The starting design is an antibody Fv directed at a type II toxin-antitoxin system RelE family toxin from Nocardiaceae.

Target sequence: MTPNRYSVTFTSSAKRDLKKIAKHDRKLATDLLDFAENLGGNPRPHGCTKLTDREGYRVRFGDFRILYLVLDKEVEVHVFRVGDRKEVY

Starting design: VH: EVKLEESGGGLVQPGGSMKLSCAASGFAFSLRRINWVRQSPEKGLEWVAEIEPTLLLDAIYYAESVKERFTILRDDSKSSVYLQMNSLRAEDTGIYYCSRMEVSLSTGGYFYMGVWGAGTTVTVSS VL: DIQMTQSPTSLSASVGETVTITCRTSENINNKLTWYQQKQGKSPQVLVYNADNLADGVPSRFSGSGSGTQYSLKINSLQPEDFGTYYCQHNYGPTYTFGGGTKLEIK

Predicted complex (target, then binder):
Amino acid sequence: MTPNRYSVTFTSSAKRDLKKIAKHDRKLATDLLDFAENLGGNPRPHGCTKLTDREGYRVRFGDFRILYLVLDKEVEVHVFRVGDRKEVY
Amino acid sequence: EVKLEESGGGLVQPGGSMKLSCAASGFAFSLRRINWVRQSPEKGLEWVAEIEPTLLLDAIYYAESVKERFTILRDDSKSSVYLQMNSLRAEDTGIYYCSRMEVSLSTGGYFYMGVWGAGTTVTVSS
Amino acid sequence: DIQMTQSPTSLSASVGETVTITCRTSENINNKLTWYQQKQGKSPQVLVYNADNLADGVPSRFSGSGSGTQYSLKINSLQPEDFGTYYCQHNYGPTYTFGGGTKLEIK
Repeated sequence: MTPNRYSVTFTSSAKRDLKKIAKHDRKLATDLLDFAENLGGNPRPHGCTKLTDREGYRVRFGDFRILYLVLDKEVEVHVFRVGDRKEVY
Repeated sequence: EVKLEESGGGLVQPGGSMKLSCAASGFAFSLRRINWVRQSPEKGLEWVAEIEPTLLLDAIYYAESVKERFTILRDDSKSSVYLQMNSLRAEDTGIYYCSRMEVSLSTGGYFYMGVWGAGTTVTVSS
Repeated sequence: DIQMTQSPTSLSASVGETVTITCRTSENINNKLTWYQQKQGKSPQVLVYNADNLADGVPSRFSGSGSGTQYSLKINSLQPEDFGTYYCQHNYGPTYTFGGGTKLEIK
């Protein structure tokens, strides 16, 4: 059977994060969006890290981090933060 | 199952106009950026334009050679991208492809044009 | 804009030979270079991304190398199916520029 691709959605906070990044570097924001959308095909890629103090995962894209939830029952990925390493911690 | 299909090419006189279409299927179109790339014997592959997802306010980039003459548009409800070409010149002759970027998650996010259509031919000739 | 100078423009070689195609850039592109192969009548296909990562399904006789402003694609033990046109491309910055292409003909 073909494995299900997870649907990727972005919270209002993640959308604001991406738009803020786009004001400085639109190509970076577009790259981050593409990378995050591709989590739908592999929600737990090599290099993802489970978050310590809350539910969810993070992945690295350069100096940036994408924080997201994986809802296996719903077959969904919910991106809730995107930011520079120093700003998400 | 991911697919891109170009259409709308043909013969056009210099100074004329033409609209190309790129129909997409098999992916979340509204979240993805799409490129037009053209090819001629004289210049080989030449990037033409990119339209970004609506979420990022549909930012648009053009090659200098087509700026102010070409307009890239998207219609998410039809999963389609268009290229409106005006004031066409002989040097605009070529095969026009649409393409979607792919990314390698395992290598930390390196991008390449991994999905291409078969192309549609535009001939600008008297 | 970043200029891409690809050489040679054309190349004839025999089956079994090793060939190298080069791509020089006008500024450092931090390995954001992709090599494509295009066979007659087909759309381009990715061979190598990020300068030296072989795309899935590409034979190991292909390899990419380089950094900064100098990049190469090497084809060991050339096969009849390798003829066609090869392009480098950068993905550094807001635009994408292709090299001029190398037409590889098999003797």

All the structures and outcomes here are computed, so each statement about binding is a prediction with no measured affinity behind it. Residues are numbered sequentially along each chain. Binder residues carry the prefix VH or VL, and unprefixed residues belong to the target.

The Fv sits mainly on the target's helical surface between R26 and L39. CDR-H1 meets the acidic D31, D34 and E37, CDR-H2 lies against L18, T30 and L33, and CDR-H3 reaches F35, N38 and F61. CDR-L3 touches K27. Each round tests one or more swaps against the incumbent, the best design so far.

## Round 1: VH L105M

We begin in CDR-H3, where VH L105 rests against F35, N38 and P45. The swap to methionine is predicted to strengthen binding, and this becomes the incumbent.

Methionine keeps those neighbors and adds L39, perhaps because its flexible, unbranched chain reaches further into the hydrophobic patch. Elsewhere, VL G93 gains a backbone hydrogen bond to K27, while VH E50 loses its salt bridge there.

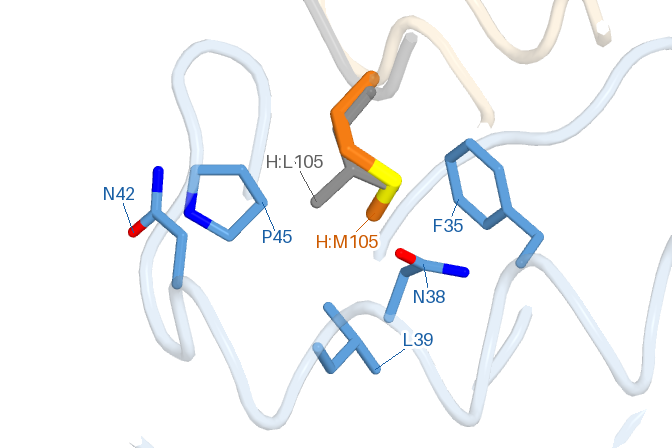
VH L105M beside target F35, N38, L39 and P45, with the old side chain gray, the new one orange and target residues blue. In every panel, a dashed line is a polar contact in that particular model; a bond that most other predictions lack is treated as absent in the text.

## Round 2: VH R33N and VH F111L

VH R33 forms salt bridges with D31 and D34 and lies against T30, near the like-charged K27. VH F111 packs against D31, D34 and F61. With asparagine and leucine in their places, the design is expected to be a much weaker binder.

The complex cannot be modelled with confidence. A charge and an aromatic ring vanish together, so this round cannot separate their effects.

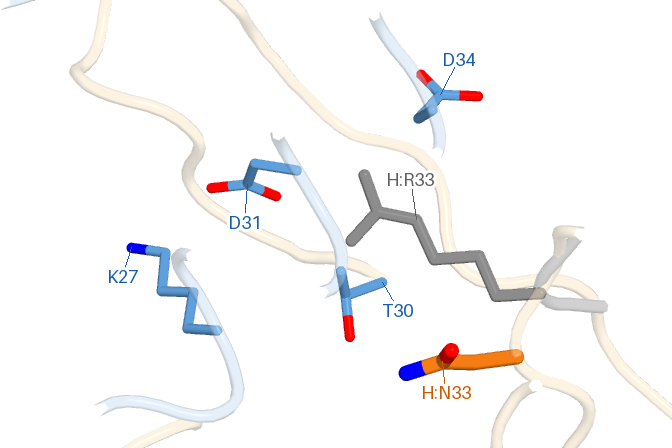
VH R33N with target K27, T30, D31 and D34.

## Round 3: VH G108N

VH G108, in CDR-H3, only grazes F35, R60, F61 and G62. Asparagine here is computed to be unfavorable.

It makes little contact itself, while VH R32 loses its salt bridge to E37 and VH L56 its backbone hydrogen bond to R26. Glycine may permit a loop shape that seats the Fv better.

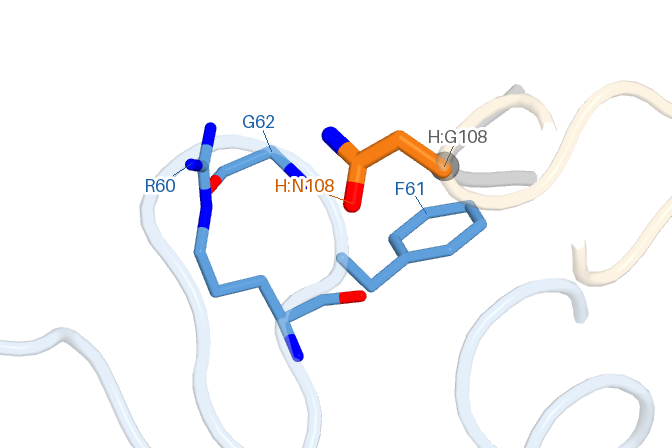
VH G108N near target R60, F61 and G62.

## Round 4: VH L31W

In CDR-H1, VH L31 leans on F10 and E37. Tryptophan is predicted to weaken binding.

The ring touches L33 and E37 but leaves F10, and the neighboring VH R32 loses its salt bridge to E37. The extra bulk probably fits this spot poorly.

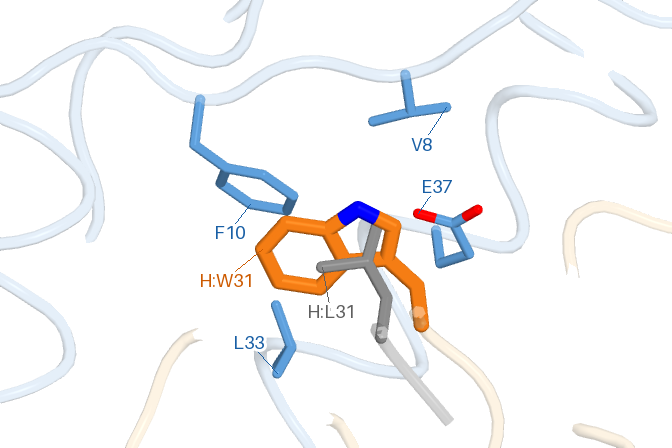
VH L31W among target V8, F10, L33 and E37.

## Round 5: VL P94K

VL P94 in CDR-L3 touches K27 in the starting model, but has no consistent target contact in the incumbent. Lysine leaves predicted binding about the same.

It finds no lasting partner either, which may explain the tolerance. The incumbent stays.

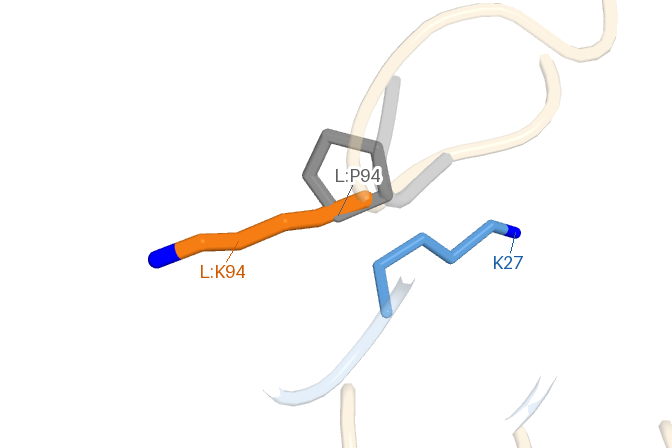
VL P94K near target K27.

## Round 6: VH R33K

We return to VH R33, the partner of D31 and D34, with a swap that preserves its charge. Lysine is computed to be strongly unfavorable.

No reliable binding arrangement emerges. Positive charge alone seems insufficient: arginine's longer reach and broad guanidinium group may be needed to engage both aspartates.

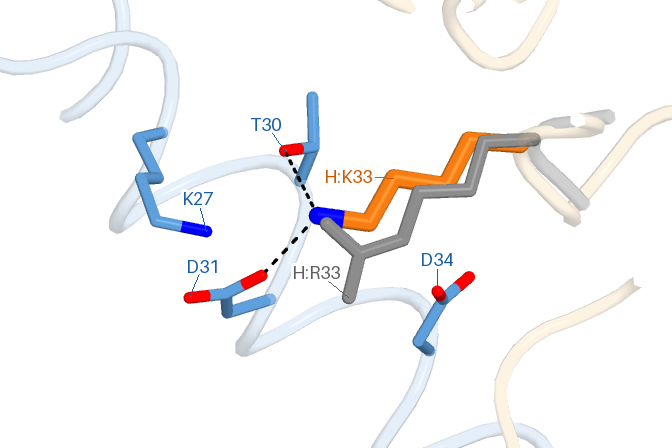
VH R33K with target K27, T30, D31 and D34.

## Round 7: VH F111L

Now VH F111, which lies against D31, D34 and F61, becomes leucine on its own. This variant is expected to be a far weaker binder.

Its placement on the target is uncertain, so we cannot read new contacts. Leucine is hydrophobic too, which suggests that the ring's size and flat shape matter beside F61.

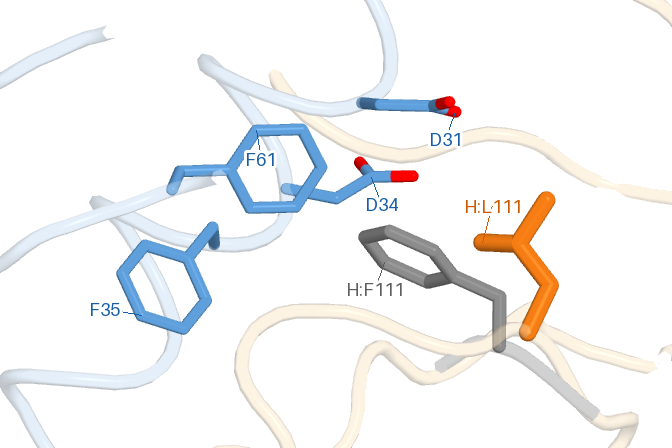
VH F111L with target D31, D34, F35 and F61.

## Round 8: VH T107D

VH T107 sits in CDR-H3 without a persistent target contact. Aspartate is computed to be favorable and joins VH M105 in the new incumbent.

The aspartate has no regular partner either. VH R33 loses its packing against D34, and VL G93 its hydrogen bond to K27. These contacts do not explain the gain.

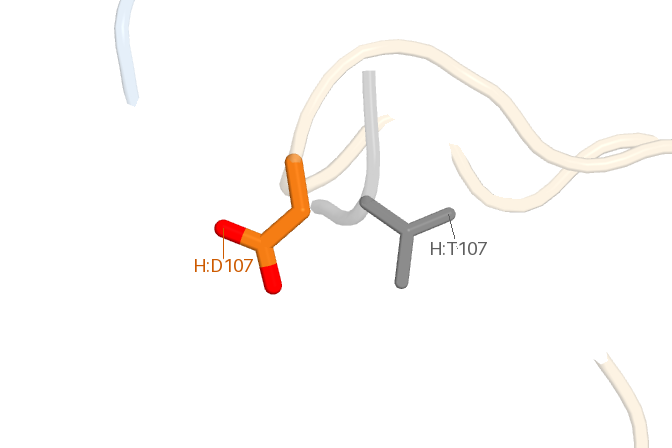
VH T107D, with no target residue close enough to be drawn.

## Round 9: VH L31Y and VH R32H

VH L31 touches F10 and E37. VH R32 packs against E37 and makes salt bridges to D34 and E37, despite the nearby positive R5. Together, tyrosine and histidine are predicted to weaken binding.

Tyrosine keeps leucine's contacts and adds L33, while histidine only rests against E37. The lost salt bridges are a plausible cause, though the swaps are not separated here.

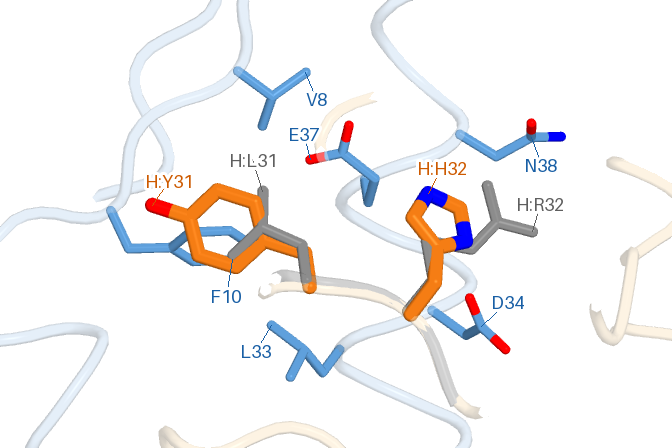
VH L31Y and VH R32H near target F10, L33, D34 and E37.

## Round 10: VH M105I

In the current incumbent, VH M105 contacts F35, N38 and L39. With isoleucine, we expect a weaker binder.

Isoleucine touches the same residues and P45 too, while VH R33 regains packing on D34 and VH E52 leaves R26. The contacts give no clear explanation, but the patch may suit an unbranched chain better than either leucine or isoleucine.

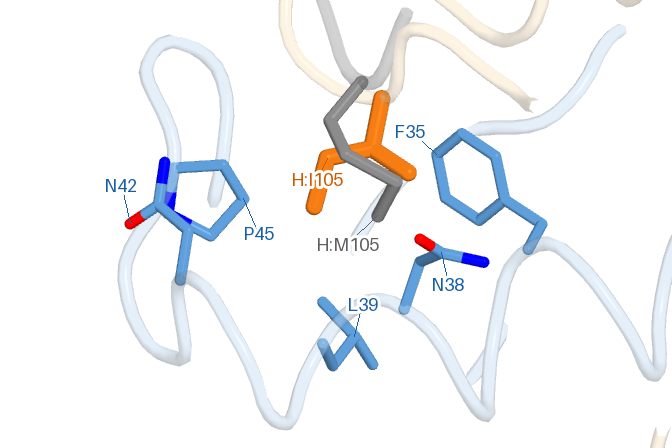
VH M105I beside target F35, N38, L39 and P45.

## Round 11: VH E102L

VH E102 in CDR-H3 has no stable contact with the target. Replacing it with leucine is computed to be unfavorable.

Leucine makes none either. However, VH R32 trades its salt bridge with D34 for a hydrogen bond to N38, and VH E52 leaves R26. The glutamate may help indirectly by positioning that arginine.

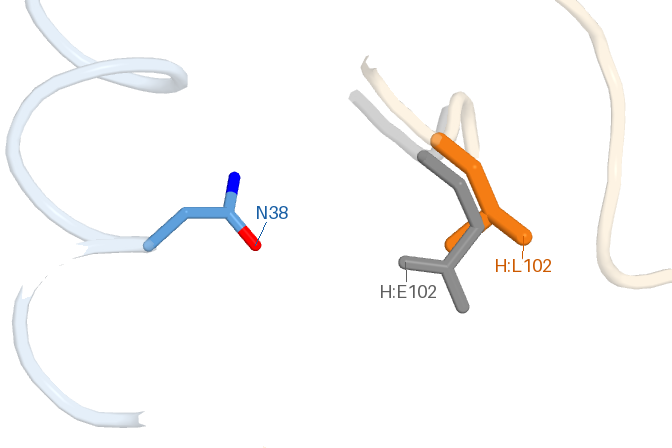
VH E102L near target N38.

## Round 12: VH L56M

In CDR-H2, VH L56 nestles against L18, A29, T30 and L33, with a backbone hydrogen bond to R26. The methionine variant is expected to be a weaker binder.

Only A29 and L33 remain in contact, and VH E52 again leaves R26. Leucine's shape seems to fit this surface better.

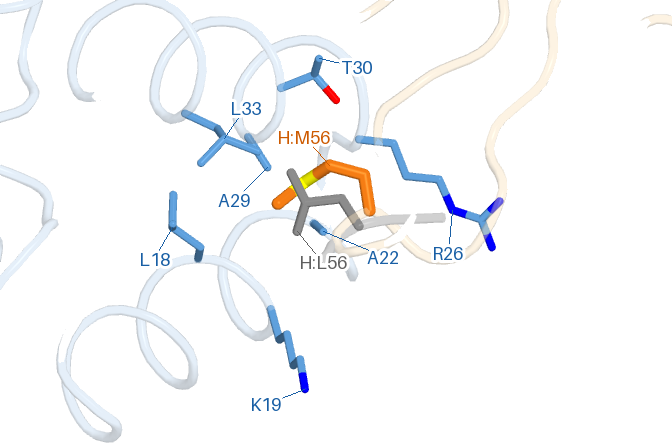
VH L56M among target L18, R26, A29, T30 and L33.

## Round 13: VH M101K and VL N91Q

VH M101 in CDR-H3 just brushes D34, and VL N91 in CDR-L3 just brushes K27. Lysine and glutamine together are predicted to strengthen binding, so both enter the incumbent.

The lysine still only skims D34, the glutamine has no steady partner, and VH Y61 gains packing against K27. Positive charge near D34 could help, but neither swap can be credited alone.

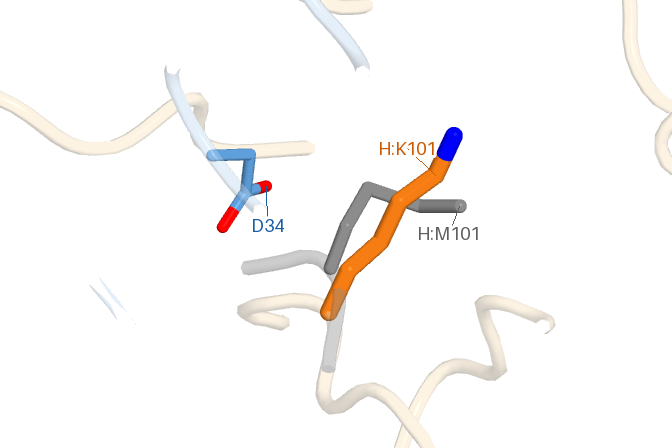
VH M101K near target D34.

## Round 14: VH R32H

VH R32, still bridging D34 and E37, now changes to histidine by itself. The swap is predicted to weaken binding sharply.

Histidine packs against E37 but forms no salt bridge. Shorter and mostly neutral, it is probably a poor match for this acidic patch.

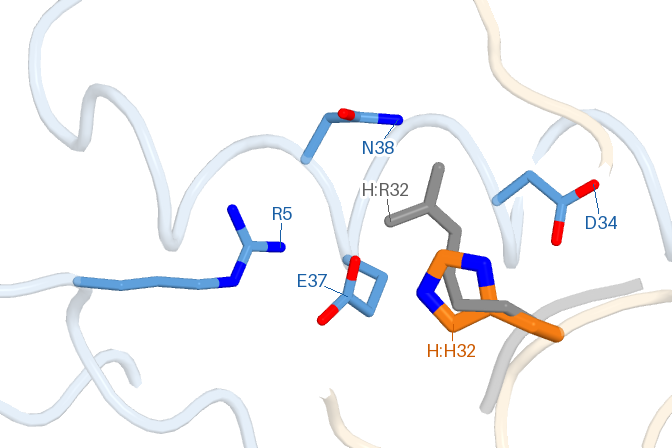
VH R32H with target R5, D34, E37 and N38.

## Round 15: VH L56I and VH E102L

VH L56 now rests on L18 and L33, while VH E102 still lacks a steady contact. This pair of swaps is computed to be highly unfavorable.

Isoleucine keeps leucine's contacts and adds K15, and VH L102 finds no partner. VH R32 gains a hydrogen bond to N38, but VH L31 leaves F10 and VH A59 leaves R26. Since VH E102L alone was unfavorable on an earlier incumbent, isoleucine's share is unclear.

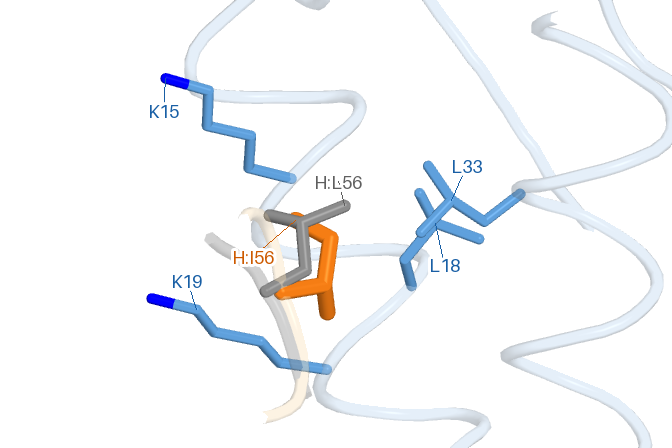
VH L56I among target K15, L18, K19 and L33.

## Round 16: VH R32H and VH G108N

Here the swaps replace VH R32, with its salt bridges to D34 and E37, and VH G108, which lightly touches F61 and G62. The result is expected to be a weaker binder.

Histidine packs against and hydrogen-bonds to E37, and asparagine hydrogen-bonds to the backbone of G62. These bonds may explain why the loss is smaller than with VH R32H alone, but the salt bridges are still missing.

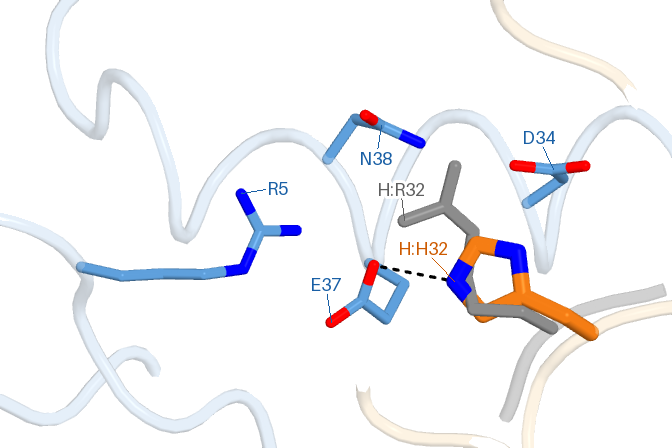
VH R32H with target R5, D34, E37 and N38.

## Round 17: VH R33Y

VH R33 lies against T30 and D34 and pairs with D31 and D34. Tyrosine is predicted to weaken binding greatly.

The model settles on no trustworthy arrangement. As with lysine, the likely problem is losing arginine's particular fit to the aspartates.

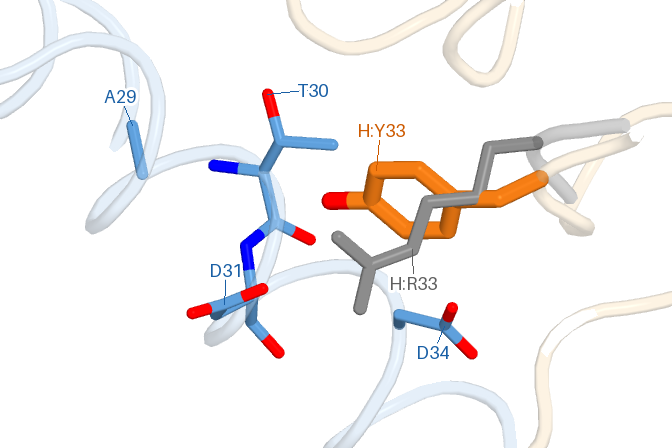
VH R33Y overlaid on the incumbent's pose, with target A29, T30, D31 and D34.

## The resulting design

The best design overall comes from round 13 and carries VH M101K, VH L105M, VH T107D and VL N91Q. It is expected to be a much stronger binder than the start, though its modelled interface is only moderately confident.

Final design: VH: EVKLEESGGGLVQPGGSMKLSCAASGFAFSLRRINWVRQSPEKGLEWVAEIEPTLLLDAIYYAESVKERFTILRDDSKSSVYLQMNSLRAEDTGIYYCSRKEVSMSDGGYFYMGVWGAGTTVTVSS VL: DIQMTQSPTSLSASVGETVTITCRTSENINNKLTWYQQKQGKSPQVLVYNADNLADGVPSRFSGSGSGTQYSLKINSLQPEDFGTYYCQHQYGPTYTFGGGTKLEIK

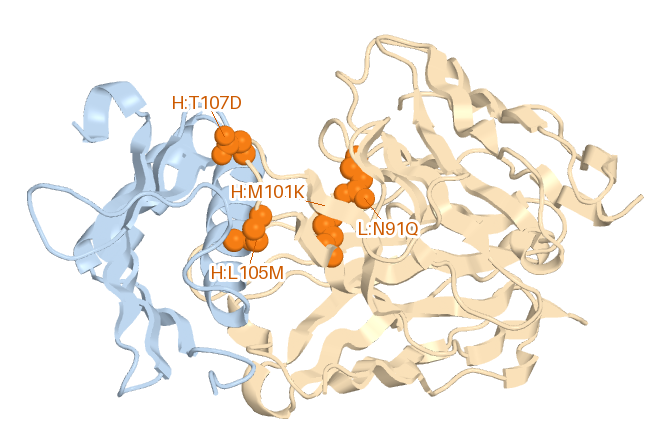
The whole final complex, with the target pale blue, the binder pale orange and side chains that differ from the start as orange spheres.

## What this target wants

The predictions favor arginines at VH 32 and VH 33 facing D31, D34 and E37, and phenylalanine at VH 111 beside F61. Hydrophobic shape also matters: leucine at VH 31 against F10, leucine at VH 56 against L18 and L33, and methionine at VH 105 against F35 and L39. In the final model, VH E50, VH E52 and VL Y96 give K27 polar partners, though no swap tests them.

Among positions with little direct contact, the predictions favor keeping VH E102 and VH G108, and adopting VH D107 and the pair VH K101 and VL Q91. They argue against replacing either arginine, even with lysine at VH 33, against shrinking VH F111 to leucine, and against tryptophan at VH 31 or isoleucine at VH 105. Touching more of the target does not by itself improve predicted binding.